Mutating a nanobody against HesB

The target is the Fe-S cluster assembly protein HesB from Actinomycetota, or possibly one domain of it.

Target sequence: MLTLTDTAADIVKQIADQVPDADASGLRISTTEQGAETGLTLTAAAVPEPGDQVLDEHGARVFLDETAAAILDDKVLDAQVQPDGAVAFDVAQQS

Starting nanobody: QLQLVETGGGLVKPGGSLRLSCVVSGFPLSSYSMAWVRQAPGKELEWVSSIDADDGRTYYEDSVKGRFTISTDNAKNTLYLQMSSLKPEDTAVYYCARERRLPDLFILYHWGQGTQVTVSS

In silico complex, binder last:
């Protein structure tokens, strides 16, 4: 199961708070393909899609499509704020 | 404040052209790889095109090659998608996204409202 660092959880909550009129908003992670490469798409969502895995780590909600859930099952989601203010999410292996 | 504002969408007939713009605030466009993604009604997000920050190389999903062109104007902090020979299957909300590449996968961040492109007779 995907886990979040404390920093990632805080940023996920901030992103979710920007969704208007949504009590169950969160970060949605879905998959896409670029040729043979697999990609993740990250966006704010008011609700999960049908079939999403829903994670809640102390109010930080993450919605994973089926493929993303499989890819991230043994991973940690981390985040950092770049010097220019941009947020960067990182994916690391669980110990 | 970080913002991505997509404009330039509209209703167009098959075979027509549109140019989408994405004005970026809060980070320098030149420092990051960028992408266009789209979402058709009832479908998941689909990657369309990318431009690499380091060398300016462009990449396209197979169905748009030869019809779409991604570009940037770093002085205006603006990303563009020139679309031509539009087809009904190009109908979607188009979003610009910041791209981050990791070993073995890439990440697309999209936060804007998107711009609707409708291709219909």
């Amino acid at each position: 199961m995907l886990t979040l660092t404390d920093t990632a959880a805080d940023i996920v909550k901030q992103i979710a708070d920007q969704v208007p009129d949504a009590d169950a908003s969160g970060l949605r992670i879905s998959t896409t393909e670029q040729g043979a490469e697999t990609g993740l798409t990250l966006t704010a969502a008011a609700v999960p899609e049908p079939g999403d895995q829903v994670l809640d780590e102390h109010g930080a909600r993450v919605f994973l499509d089926e493929t993303a859930a499989a890819i991230l099952d043994d991973k940690v989601l981390d985040a950092q704020v770049q010097p220019d203010g941009a947020v960067a999410f990182d994916v690391a292996q669980q110990s | 404040q970080l913002q991505l504002v997509e404009t330039g969408g509209g209703l167009v007939k098959p075979g027509g052209s549109l140019r989408l713009s994405c004005v970026v605030s809060g980070f320098p466009l030149s420092s990051y790889s960028m992408a266009w993604v789209r979402q058709a009604p009832g479908k998941e997000l689909e990657w369309v095109s990318s431009i690499d920050a380091d060398d300016g190389r462009t990449y396209y999903e197979d169905s748009v090659k030869g019809r779409f062109t991604i570009s940037t104007d770093n002085a205006k902090n603006t990303l563009y998608l020139q679309m031509s020979s539009l087809k009904p299957e190009d109908t979607a909300v188009y979003y610009c996204a910041r791209e981050r590449r990791l070993p073995d996968l890439f990440i697309l961040y999209h936060w804007g409202q998107g711009t609707q492109v409708t291709v219909s007779s």

All structures and outcomes here are computed predictions, and none has been tested experimentally.

The first mutant pairs I107L with Y109D in the nanobody's CDR3 loop (numbering is sequential along each chain). Both original residues rest against target Leu42, and Tyr109 also contacts target Phe89 and hydrogen bonds to its backbone. If this pair goes ahead, the starting design, our reference until something beats it, is predicted to be by far the better binder. The mutant cannot be placed reliably on HesB, and either mutation could be responsible.

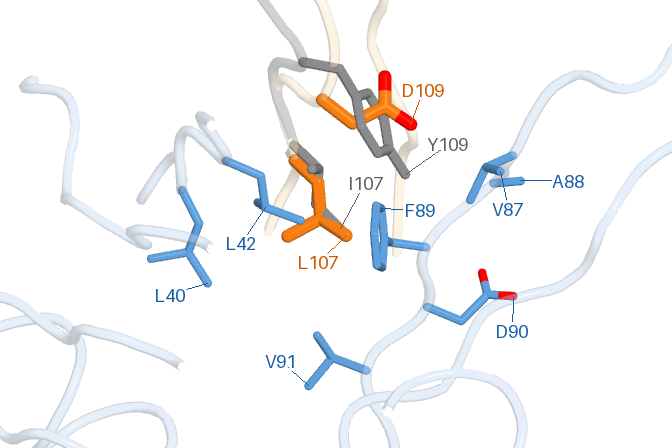
I107L and Y109D near target Leu42 and Phe89, with old side chains in gray, new ones in orange and target residues in blue. Here and below, any dashes link polar atoms that lie close in one sampled model; a bond that most other predictions lack is treated as absent in the text.

F106N replaces a CDR3 ring that lies across target Thr32, Gln34, Glu37, Thr38 and Gly39. Predicted binding deteriorates versus the reference. Asn106 keeps the backbone hydrogen bonds to target Thr38 and Leu40 and bonds to Gln34, but its packing shrinks to Gln34 alone. Nanobody Trp47 and Arg101 also lose hydrogen bonds, so the new polar contact probably fails to repay what is given up.

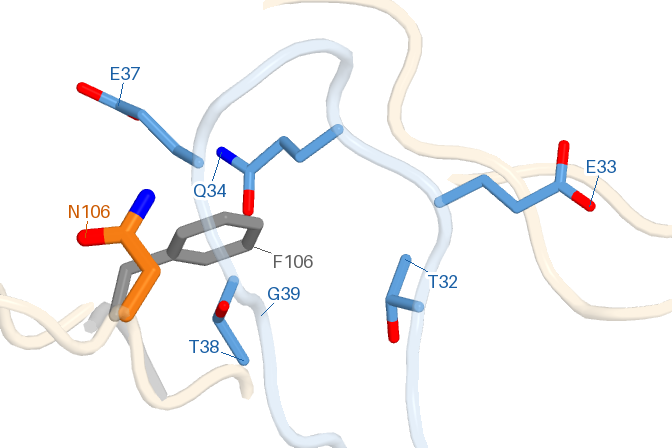
F106N beside target Thr32, Gln34 and Glu37.

F106L swaps the same broadly packed ring for a smaller hydrophobic side chain. The prediction on this target is a probable impairment. Leu106 retains the backbone bonds but packs only against target Gln34, and the same Trp47 and Arg101 bonds disappear from the nanobody. Hydrophobicity alone apparently cannot replace the ring's flat surface.

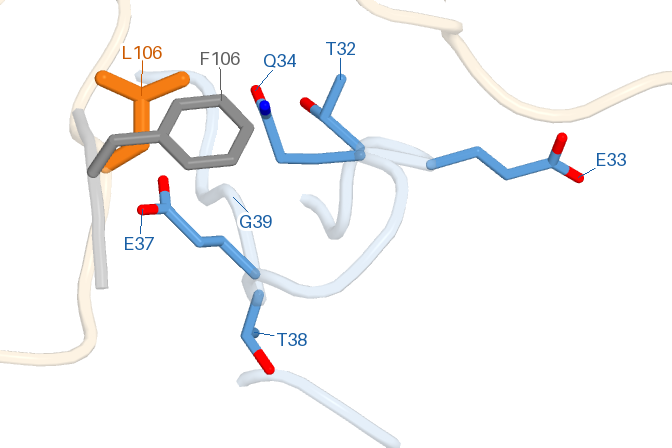
F106L beside target Gln34, Glu37 and Thr38.

I107K puts a positive charge where isoleucine meets target Leu42. If it goes ahead, the reference is expected to remain much the better binder. No dependable complex emerges, plausibly because a charged amine pays heavily for leaving water to sit against a nonpolar surface.

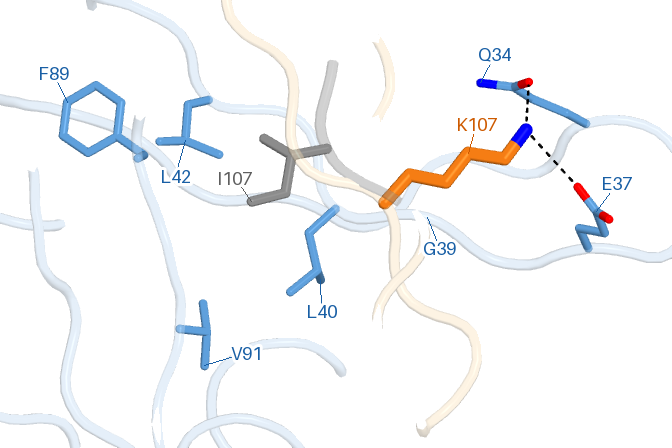
I107K among target Leu40, Leu42, Phe89 and Val91.

F106H tries a smaller, more polar ring where phenylalanine covers target Gln34 and its neighbours. Modelled binding deteriorates sharply versus the reference. There is no trustworthy binding arrangement to inspect, but the result suggests that simply having an aromatic ring is not enough here.

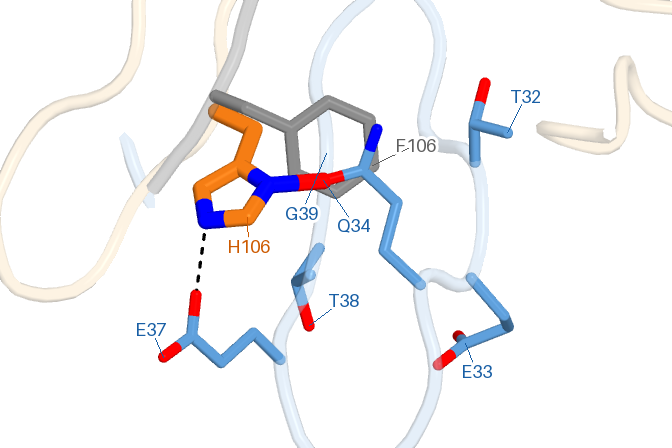
F106H near target Thr32, Gln34 and Gly39.

L108F and Y109F come together. Leu108 touches target Thr41 and pairs its backbone with Leu40 and Leu42, while Tyr109 bonds to the backbone of target Phe89. The predicted result is a probable wash, so neither is kept. Phe108 preserves the pairing and reaches target Thr32 and Gln34, while Phe109 keeps its packing but, lacking a hydroxyl, loses the hydrogen bond. The nanobody framework gains backbone bonds to target Glu33, and nanobody Arg101 loses its links to target Gln34 and Glu37. These gains and losses may cancel.

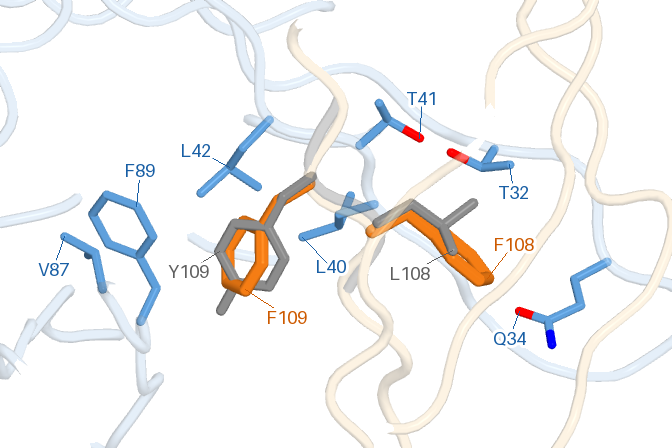
L108F and Y109F with target Thr41, Leu42 and Phe89.

Y109E replaces the tyrosine lying against target Leu42 and Phe89 with a flexible acid. If it goes ahead, the reference is predicted to be outperformed as a binder, so this mutant becomes the new reference. Glu109 itself only grazes the target. However, nanobody His110 gains a hydrogen bond to target Thr43, and framework Trp111 settles against target Phe89. Removing the bulky ring may let these neighbours fit more closely.

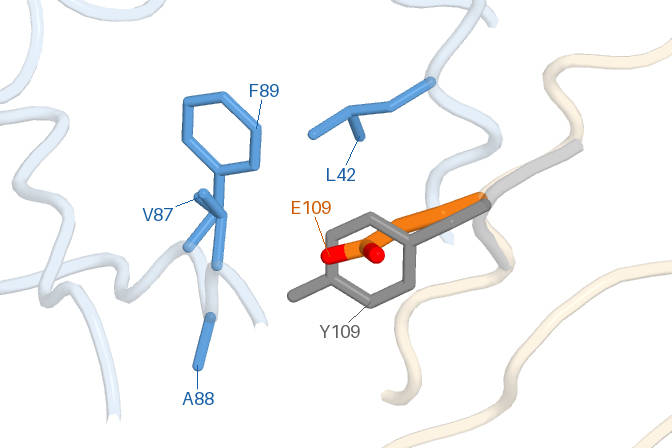
Y109E near target Leu42, Val87, Ala88 and Phe89.

R100K changes a CDR3 arginine that contacts target Ala88, bonds to the Phe89 backbone and forms a salt bridge with Asp90. Computed binding holds steady versus the reference, and arginine stays. Of those contacts, Lys100 keeps only the salt bridge, suggesting that positive charge is the useful feature at this position.

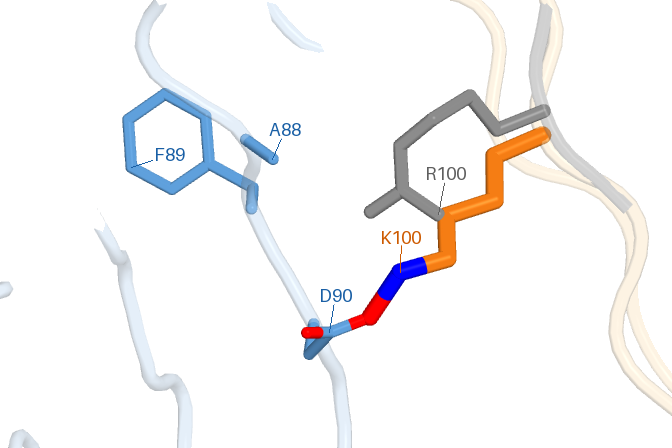
R100K beside target Ala88, Phe89 and Asp90.

E109D shortens the glutamate that skims target Leu42 and Val87 through Phe89. The prediction is a probable impairment, and a large one. The nanobody no longer docks convincingly, which glutamate's sparse contacts do not explain. Aspartate may hold its charge too near the nonpolar surface, or suit the extended backbone less well.

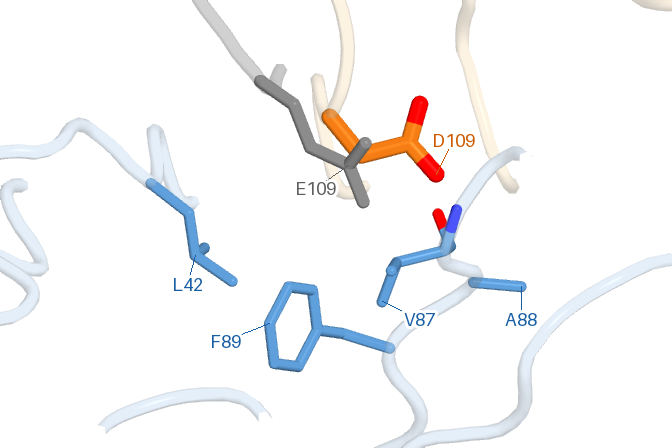
E109D near target Leu42, Val87 and Phe89.

E99D and I107F shorten a CDR3 acid that brushes target Gln34 and enlarge the residue resting on target Leu42. If both go ahead, the reference is predicted to be a far better binder. No reliable complex is found. A ring at 107 might crowd the interface, but its effect cannot be separated from that of E99D.

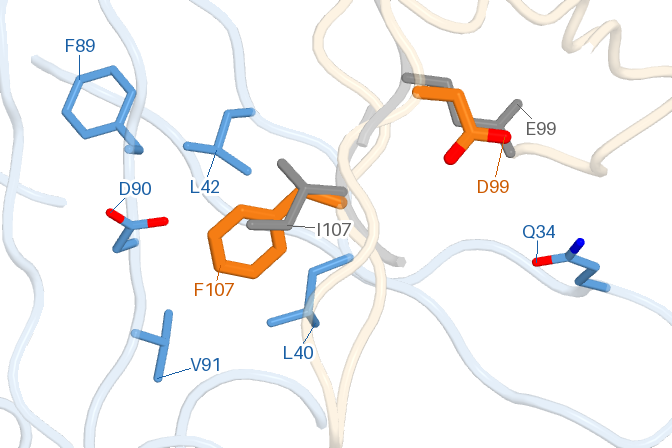
E99D and I107F with target Gln34, Leu42 and Phe89.

L102I moves the branch point of a CDR3 side chain touching target Val91. Predicted binding holds steady, and the reference is unchanged. Ile102 still meets target Val91, so this contact seems to accept either shape.

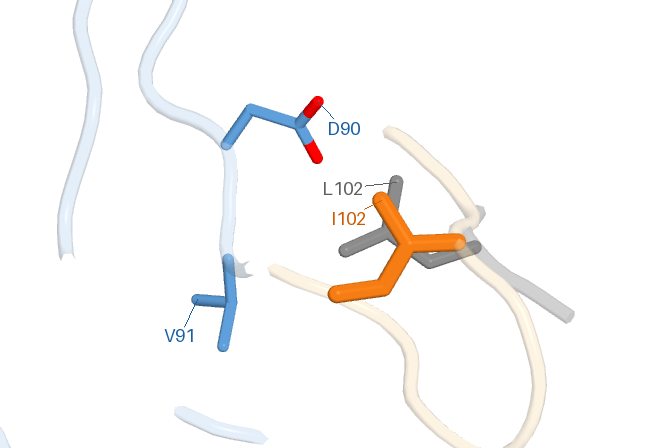
L102I beside target Asp90 and Val91.

F106N returns, now with H110R. Phe106 covers the target patch around Gln34, while CDR3 His110 pairs with the target's Leu42 backbone and both touches and bonds to Thr43. The pair is predicted to be a probable improvement, and both mutations join Y109E in the reference. Arg110 keeps histidine's contacts and adds target Thr41. Asn106 bonds to target Gln34, and framework Leu45 and Trp47 gain backbone bonds to target Glu33. Since F106N alone hurt the starting design, the benefit may come from arginine or from the combination, including Glu109.

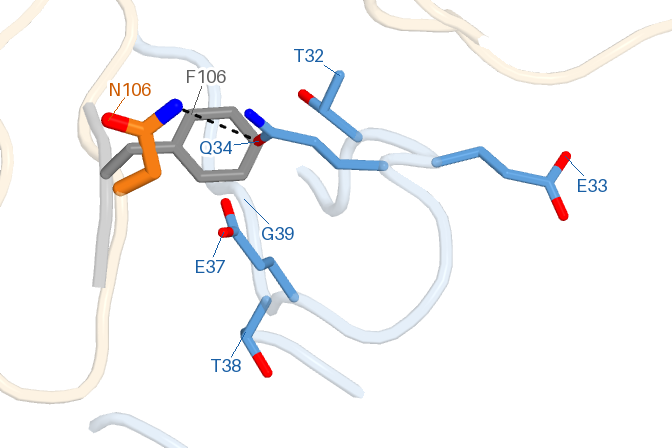
F106N with target Glu33, Gln34 and Thr38.

I107L, this time alone, reshapes the side chain against target Leu42. If it goes ahead, the reference is expected to be matched as a binder, so isoleucine stays. Leu107 also reaches target Phe89 and Val91, without evident benefit. This tolerance, together with the E109D result, points to aspartate as the likelier problem in the first mutant.

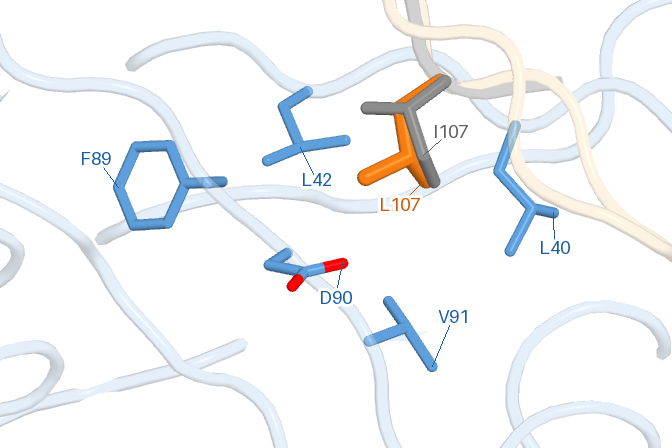
I107L among target Leu42, Phe89 and Val91.

L105F enlarges a CDR3 leucine nestled against target Thr38, Leu40 and Val91. Predicted binding improves over the reference, and the mutation is carried forward. Phe105 keeps those partners and extends to Ile71 on a target helix, while nanobody Glu99 gains a hydrogen bond to target Gln34. Filling this largely hydrophobic patch probably outweighs losing the framework bonds to target Glu33 and the contact between nanobody Leu102 and target Val91.

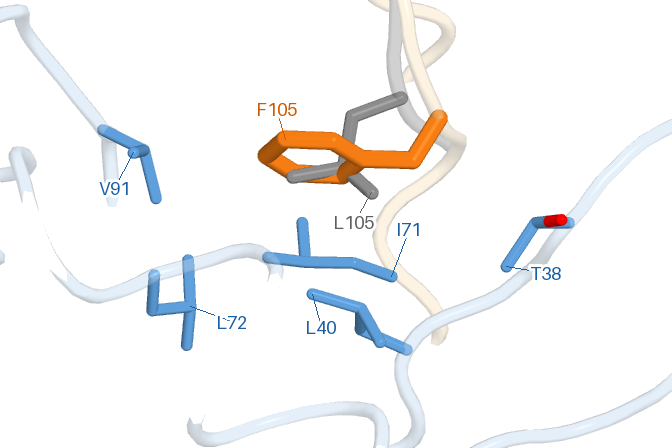
L105F among target Thr38, Leu40, Ile71 and Val91.

N106W puts a double ring in place of the asparagine, which now hydrogen bonds to target Gln34 and Glu37. The prediction on this target is a probable, severe impairment. Trp106 keeps the backbone pairing and a bond to target Glu37, but neither it nor nanobody Glu99 bonds to target Gln34, and nanobody Phe105 loses touch with target Thr38. The extra bulk likely disturbs the surrounding fit.

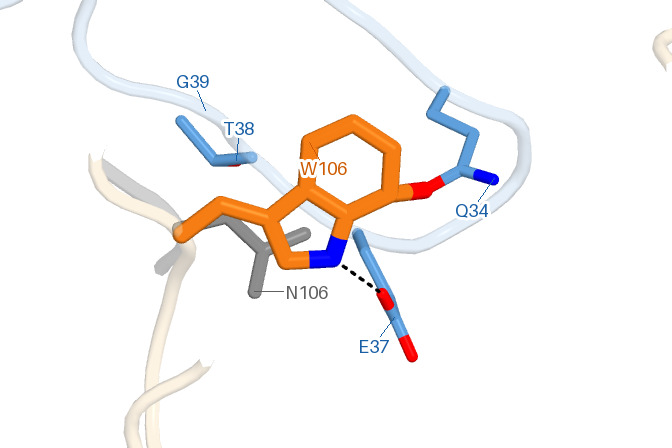
N106W beside target Gln34, Glu37, Thr38 and Gly39.

R110H restores histidine where arginine holds target Thr43 and the Leu42 backbone. Modelled binding holds steady versus the reference, which keeps arginine. His110 loses a hydrogen bond to target Thr43 but preserves the packing and backbone bonds, so arginine appears dispensable in this setting.

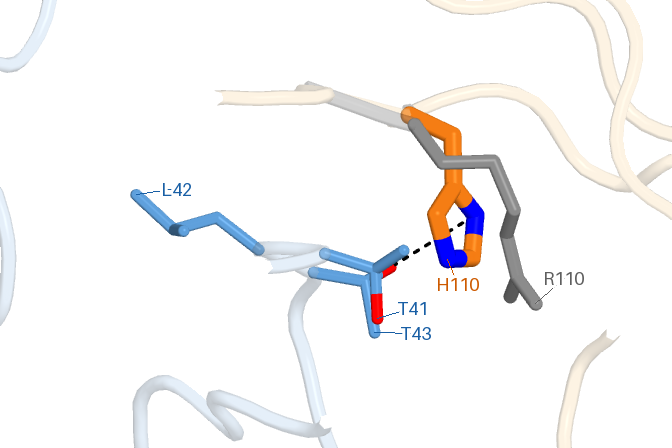
R110H along target Thr41, Leu42 and Thr43.

F105L and R110H together remove the ring that reaches target Ile71 and the arginine on target Thr43. Predicted binding deteriorates greatly versus the reference. Leu105 falls short of target Ile71, and His110 again lacks a bond to target Thr43. Because R110H alone changes little, losing Phe105 is the likely main cause, although arginine may matter more once that ring is gone.

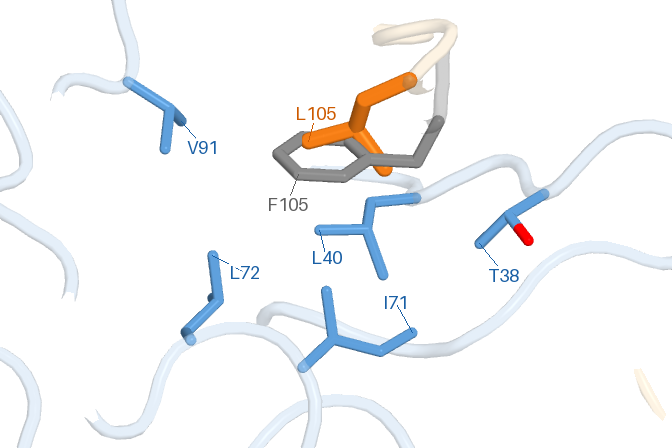
F105L near target Leu40, Ile71 and Val91.

The best design overall carries L105F, F106N, Y109E and H110R. Its interface is modelled with confidence, and it is predicted to bind far better than the starting nanobody.

Final nanobody: QLQLVETGGGLVKPGGSLRLSCVVSGFPLSSYSMAWVRQAPGKELEWVSSIDADDGRTYYEDSVKGRFTISTDNAKNTLYLQMSSLKPEDTAVYYCARERRLPDFNILERWGQGTQVTVSS

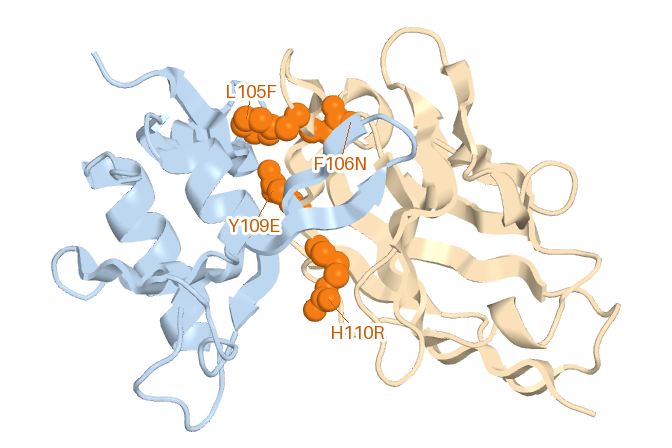
The whole final complex, with HesB in pale blue, the nanobody in pale orange and the side chains that differ from the start as orange spheres.

The predictions favor a CDR3 that runs alongside a HesB strand, with nanobody positions 106, 108 and 110 making backbone hydrogen bonds to target Thr38, Leu40 and Leu42. Hydrophobic side chains support that pairing: phenylalanine at 105 reaching target Ile71, isoleucine or leucine at 107 against target Leu42, and framework Trp111 against target Phe89. Arginine or lysine at nanobody position 100 supplies a positive charge for target Asp90.

Other nanobody preferences depend on context. Glutamate is favored over tyrosine at 109, perhaps for the room it leaves. At 106, phenylalanine does best in the starting design, while asparagine bonded to target Gln34 serves in the final one. Either arginine or histidine suits 110 once Phe105 is present. The predictions argue against lysine at 107, aspartate at 109, and histidine, tryptophan or, less strongly, leucine at 106, as well as pairing E99D with I107F.